# Designing a minibinder for the small subunit of a nitrite reductase

The target was the small subunit of nitrite reductase [NAD(P)H] from Bacillota.

Target sequence: MLTKIQVARLDEIDRLGARTVTIGDREVAIFRLSDGTVRALENRCPHKAGRLSEGMVCGAAVHCPLHDWKIDLNSGQVREPDHGQVTVYETEIDEKDGAIYISL

Starting binder: MKLIEFTFYSKKTGEILDTVIIDESKSLESIEMTKEGYYKIKDVNGEIHYLNRKEFYYKAEEVKN

All structures and binding effects here are model predictions, and experiments might show something different.

## Arg53→His

With Arg53→His, predicted affinity for the target increased. In this binder loop, arginine had rested against the target's Pro65 and hydrogen-bonded to its backbone. Histidine gave up the bond but kept the packing. Its compact ring may suit proline better, although the contacts alone did not explain the gain. His53 was carried forward.

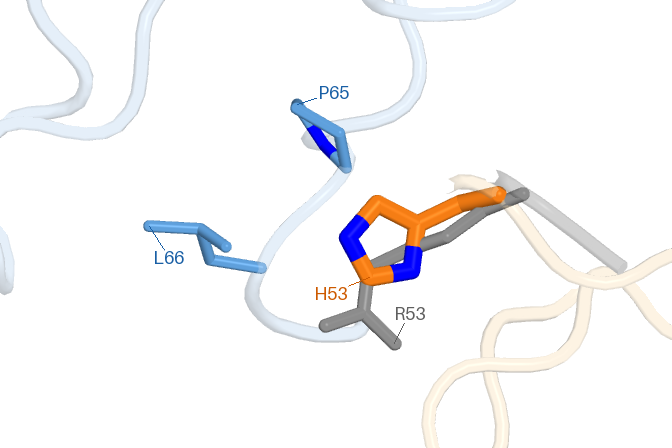
Arg53→His near the target's Pro65 and Leu66, with the old side chain in gray, the new one in orange and target residues in blue. Here and below, any dashes link polar atoms that lie close in one sampled model; some don't hold up in repeat predictions, and the text doesn't count them.

## Ile31→Arg

The Ile31→Arg variant showed far poorer predicted binding than the best design so far. Isoleucine, on the binder's third strand, had packed against the target's Met56 and His63. With arginine, the binder could not be placed reliably on the target. A long, charged side chain probably fitted badly in this largely nonpolar spot, and Ile31 stayed.

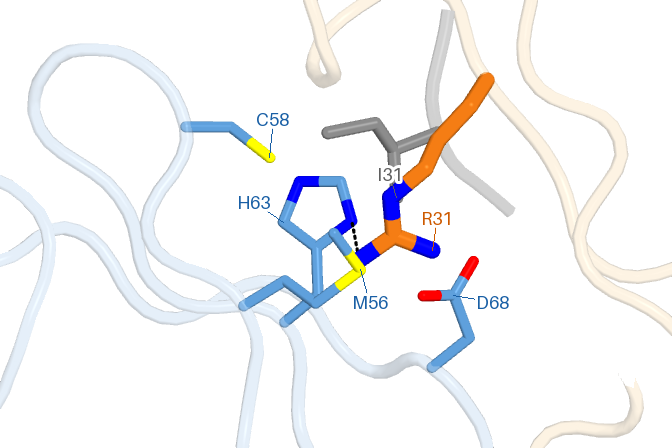
Ile31→Arg beside the target's Met56, Cys58, His63 and Asp68.

## Ile4→Trp, Ile31→Ser and Tyr39→Leu

Incorporating Ile4→Trp, Ile31→Ser and Tyr39→Leu sharply reduced predicted affinity. On the first strand, Trp4 extended isoleucine's contact with the target's Leu16 to Arg15 and Ser34. Ser31 traded nonpolar packing for hydrogen bonds to the target's His63 and Asp68. On the fourth strand, Tyr39 had covered the target's Met56 and hydrogen-bonded to the backbone of Met56 and His63, whereas leucine touched only Asp68.

Uncovering Met56 was a plausible cause, but the replacements could not be judged separately. None was kept.

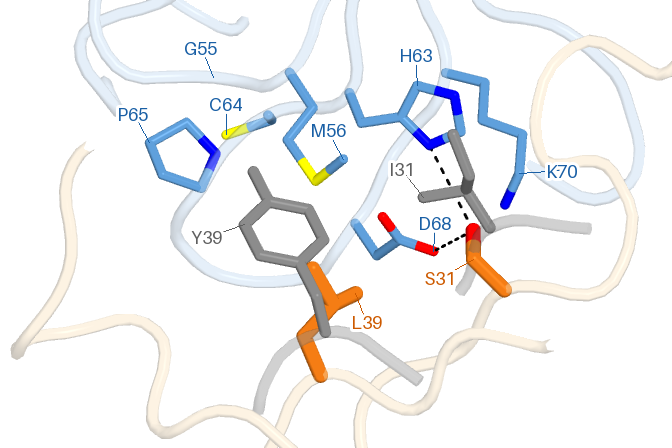
Tyr39→Leu and Ile31→Ser around the target's Met56, His63 and Asp68.

## Leu28→Asp

Relative to the best design so far, Leu28→Asp was predicted to bind better. Leucine had lain in a binder loop against the target's Lys70 and Arg79, both positively charged. Aspartate stayed in touch with them and formed a salt bridge with Arg79, though a backbone hydrogen bond to Lys70 disappeared. Matching the local charge probably accounted for the gain, and Asp28 joined the design.

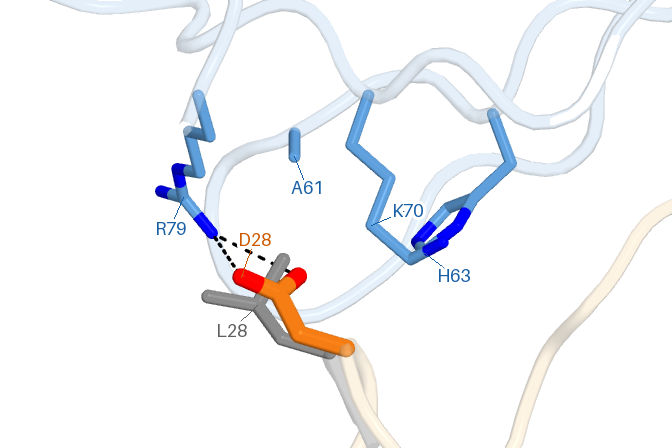
Leu28→Asp facing the target's Lys70 and Arg79.

## Ile31→Leu

Following Ile31→Leu, the complex showed severely impaired binding in the prediction. Leucine still packed against the target's Met56 and His63, while a backbone hydrogen bond to Lys70 was lost, a modest change for so large a drop. Isoleucine branches closer to the backbone and favors strands, so its shape may have mattered as much as its hydrophobicity. It was retained.

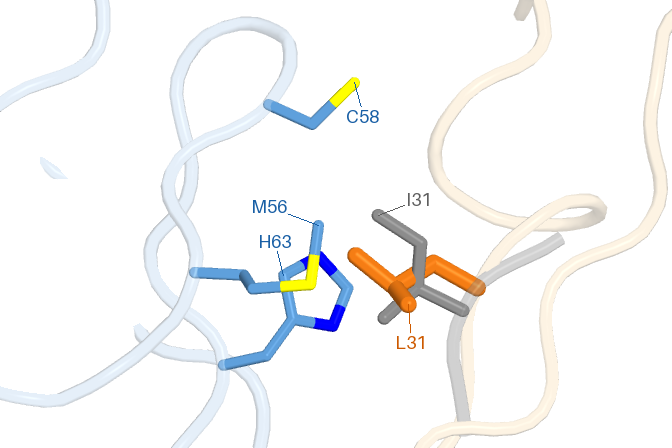
Ile31→Leu next to the target's Met56, Cys58 and His63.

## Ile4→Val, Phe8→Arg and Phe56→Trp

Adding Ile4→Val, Phe8→Arg and Phe56→Trp made predicted binding much weaker, and no trustworthy complex emerged. Ile4 had packed on the target's Leu16 and Phe8 on its Met56, which the binder's Phe56, on the sixth strand, only grazed. Putting a charge beside methionine may have hurt, but so might resizing the other two side chains. The variant was discarded.

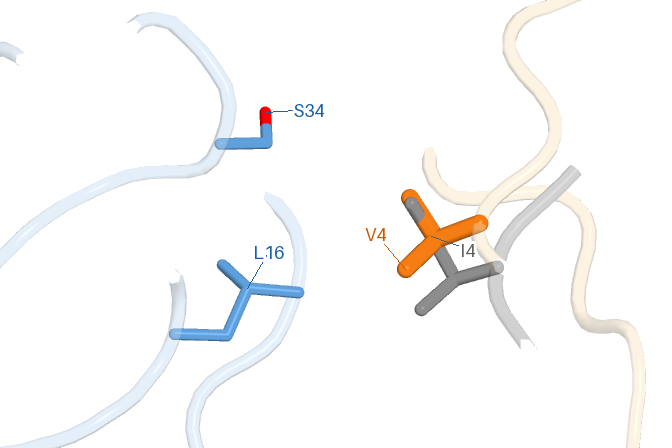
Ile4→Val near the target's Leu16 and Ser34.

## Phe8→Trp, Ile31→Thr and Lys59→Met

With Phe8→Trp, Ile31→Thr and Lys59→Met, predicted affinity fell steeply, and the binder's position became uncertain. Phe8 and Ile31 had both touched the target's Met56, while Lys59, on the sixth strand, had formed a salt bridge with its Asp14. Tryptophan added bulk, threonine added polarity and methionine removed the charge needed for that bridge. Any could have contributed, and all were dropped.

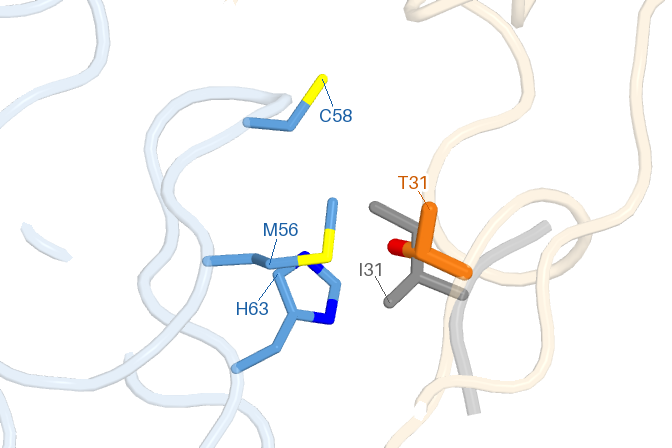
Ile31→Thr, laid onto the earlier design's pose, beside the target's Met56, Cys58 and His63.

## Ser27→Gly

The Ser27→Gly variant showed essentially unchanged predicted binding. Serine had packed against the target's Cys58 from a binder loop, whereas glycine only brushed Cys58 and His63. The binder's Ile31 picked up contact with Cys58 and lost its backbone hydrogen bond to the target's Lys70. Apparently neither that bond nor the serine side chain was essential. With nothing gained, Ser27 remained.

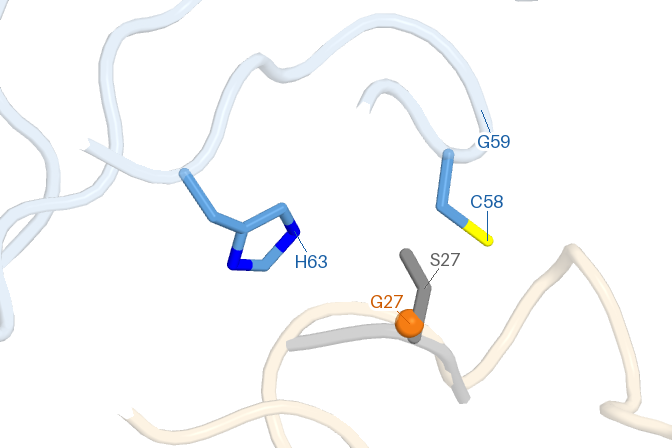
Ser27→Gly near the target's Cys58, Gly59 and His63.

## Phe8→Val, Glu32→Gln and Tyr39→Arg

Incorporating Phe8→Val, Glu32→Gln and Tyr39→Arg greatly reduced predicted affinity. Val8 no longer reached the target's Met56, and Gln32, like the glutamate before it, made only glancing contact with Asp68. Arg39 still touched Met56 but exchanged tyrosine's hydrogen bonds and His63 packing for a salt bridge with the target's Asp68 and a bond to the Cys64 backbone.

Elsewhere, the binder's Lys2 and Glu24 lost their hydrogen bonds to the target's Ser34. The new polar contacts seemingly could not offset these losses and the removal of two aromatic rings. None of the replacements was kept.

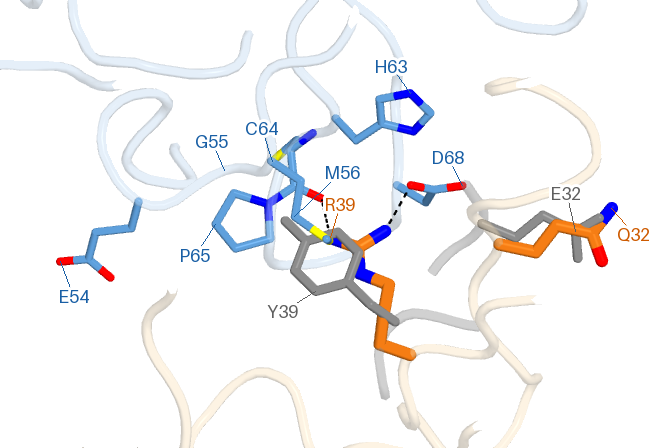
Tyr39→Arg and Glu32→Gln around the target's Met56, His63, Cys64 and Asp68.

## Glu32→His, Tyr39→Trp and Asn65→Gln

Compared with the best design so far, the variant with Glu32→His, Tyr39→Trp and Asn65→Gln was predicted to bind better. On the third strand, histidine replaced a negative charge near the target's Asp68 and hydrogen-bonded to that residue. Trp39 gave up tyrosine's hydrogen bonds but spread its larger ring system over the target's Gly55, Met56, His63 and Pro65. The binder's last residue made no lasting target contact as asparagine or glutamine.

Relief of charge repulsion and broader packing were both plausible explanations, though neither was tested alone. All three replacements were carried forward.

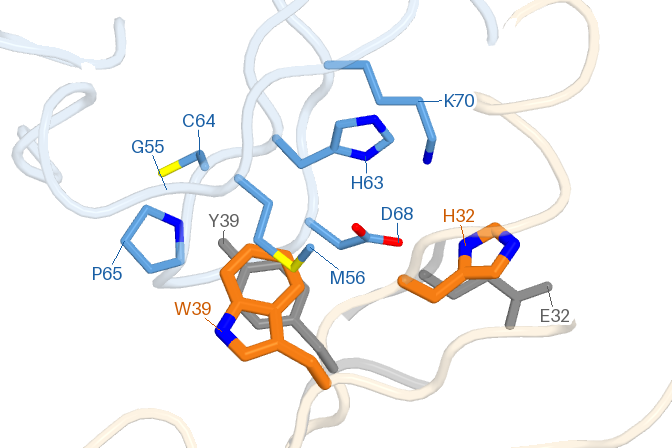
Tyr39→Trp and Glu32→His with the target's Gly55, Met56, His63, Pro65 and Asp68.

## Glu24→Val, Asp28→Leu and Ala60→Gly

Following Glu24→Val, Asp28→Leu and Ala60→Gly, predicted binding was badly impaired, with no dependable binding orientation. From its loop, Glu24 had hydrogen-bonded to the target's Ser34 and Gly59 backbone, which valine's side chain cannot do. Leu28 removed the charge that paired with the target's Arg79, and Gly60 removed the methyl group that had touched its Leu16. The losses may have added up, and the variant was set aside.

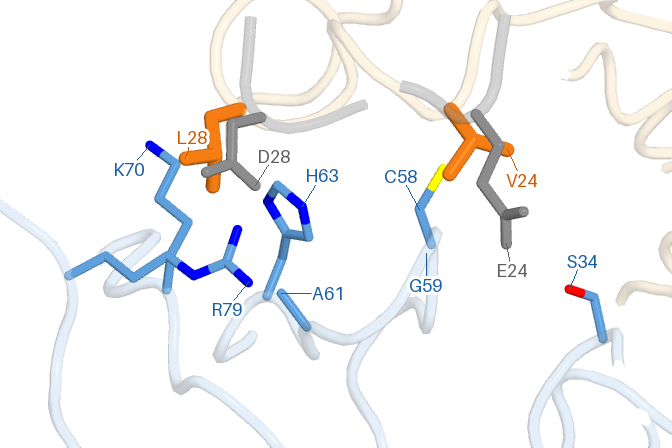
Glu24→Val and Asp28→Leu near the target's Ser34, Gly59, Lys70 and Arg79.

## Lys2→Arg, Glu24→Ala and Ile31→Tyr

Adding Lys2→Arg, Glu24→Ala and Ile31→Tyr made predicted binding far weaker and left the binder's placement unresolved. Lys2 and Glu24 had hydrogen-bonded to the target's Ser34. Arginine could in principle still do so, but alanine's side chain could not. Tyrosine also brought a bulky ring to where isoleucine had fitted against the target's Met56 and His63. The cause could not be isolated, and nothing was kept.

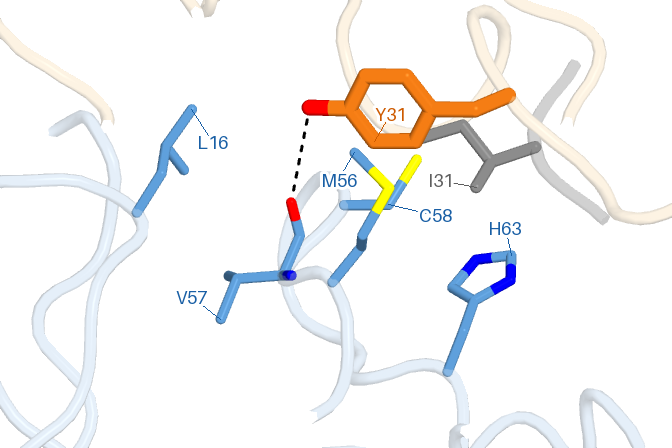
Ile31→Tyr beside the target's Met56, Cys58 and His63.

## Glu24→Thr

With Glu24→Thr alone, predicted affinity dropped sharply. Threonine still packed against the target's Cys58 but lost glutamate's hydrogen bonds to Ser34 and the Gly59 backbone. The binder's Lys2 also let go of Ser34. Polarity alone seemed insufficient here, and glutamate's reach and carboxylate probably held this edge of the interface together. Glu24 stayed.

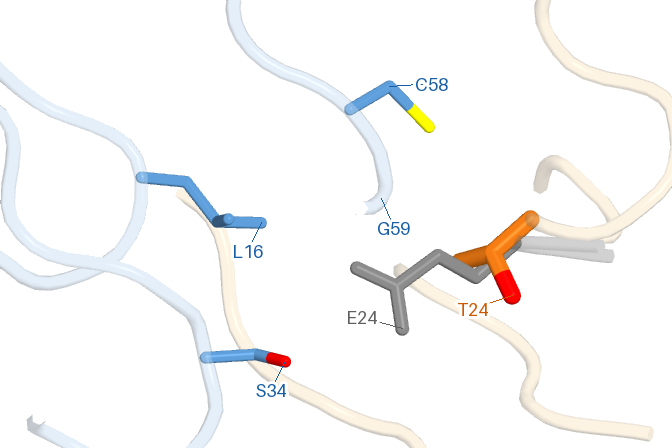
Glu24→Thr near the target's Ser34, Cys58 and Gly59.

## Ser27→Phe

The Ser27→Phe variant showed much poorer predicted binding. Serine had touched only the target's Cys58, while phenylalanine also reached Leu16 and Gly59. However, the binder's Phe6 and Glu24 lost contact with Cys58, and Lys2 lost its bond to the target's Ser34. Since glycine had been tolerated, the ring probably crowded out its neighbors. Serine was retained.

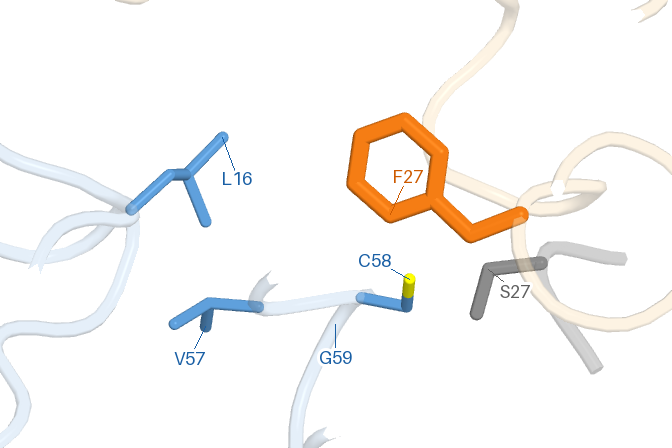
Ser27→Phe against the target's Leu16, Cys58 and Gly59.

## Thr34→Ile

Incorporating Thr34→Ile barely altered predicted affinity. Neither residue made sustained contact with the target from this position on the third strand. Both are branched near the backbone and suit strands, so the swap probably disturbed little. It was not adopted.

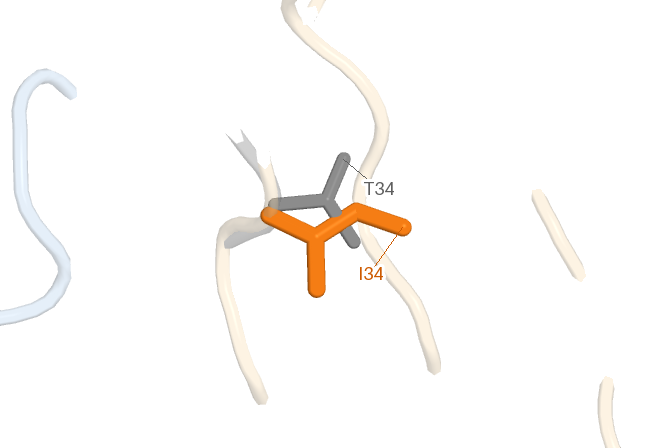
Thr34→Ile, with no target residue close enough to be drawn.

## Val20→Ala, Lys35→Pro and Lys54→Gly

Relative to the best design so far, the variant with Val20→Ala, Lys35→Pro and Lys54→Gly was predicted to bind about the same. Position 20, on the second strand, and loop positions 35 and 54 had no persistent target contact before or after. Elsewhere, the binder's Phe6 reached the target's Leu16, and Ser27 hydrogen-bonded to the backbone of Cys58 and Gly59, without evident benefit. These replacements were left out.

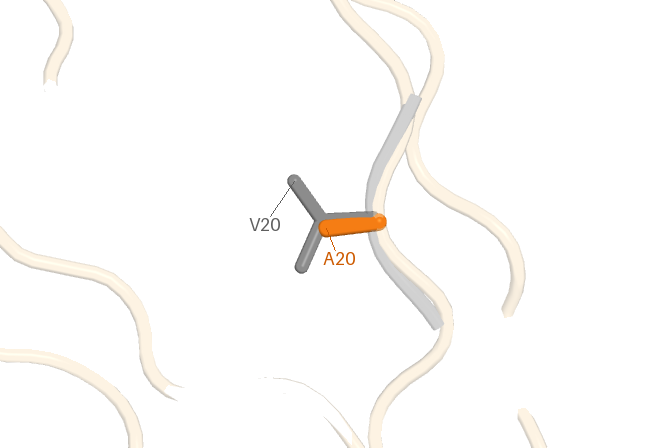
Val20→Ala, with no target residue near enough to be shown.

## The final design

The best design overall combined Leu28→Asp, Glu32→His, Tyr39→Trp, Arg53→His and Asn65→Gln. It was predicted to bind far better than the starting binder, with a confidently modelled interface.

Final binder: MKLIEFTFYSKKTGEILDTVIIDESKSDESIHMTKEGYWKIKDVNGEIHYLNHKEFYYKAEEVKQ

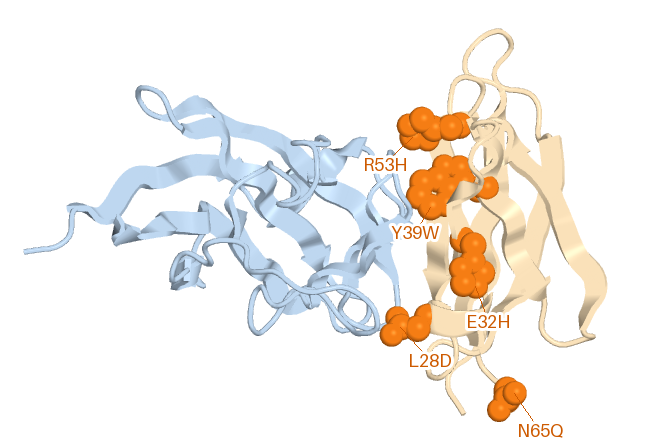
The whole final complex, with the target in pale blue, the binder in pale orange and the side chains that differ from the start as orange spheres.

## What this target wants from a binder

The predictions favored a nonpolar center built around the target's Met56, covered by the binder's Phe6, Phe8, Ile31, Trp39, Ile41 and Tyr58, with Ile4 and Ala60 against the target's nearby Leu16. Position 31 appeared to need isoleucine specifically, since even leucine fared much worse. A large aromatic side chain seemed to suit position 39, although it was only ever changed alongside other residues.

Around that center, the predictions favored matched polar partners: the binder's Glu24 reaching the target's Ser34 and Gly59, Asp28 pairing with Arg79, and histidine at 53 against Pro65. The best design also placed His32 against the target's Asp68 and kept Lys2 on Ser34 and Lys59 on Asp14, though these were never tested singly.

The predictions argued against putting a charge at position 31, shortening Glu24 or placing a bulky ring at position 27. Extra contacts were no guarantee of tighter predicted binding when they displaced existing ones, and replacements made only away from the interface offered little.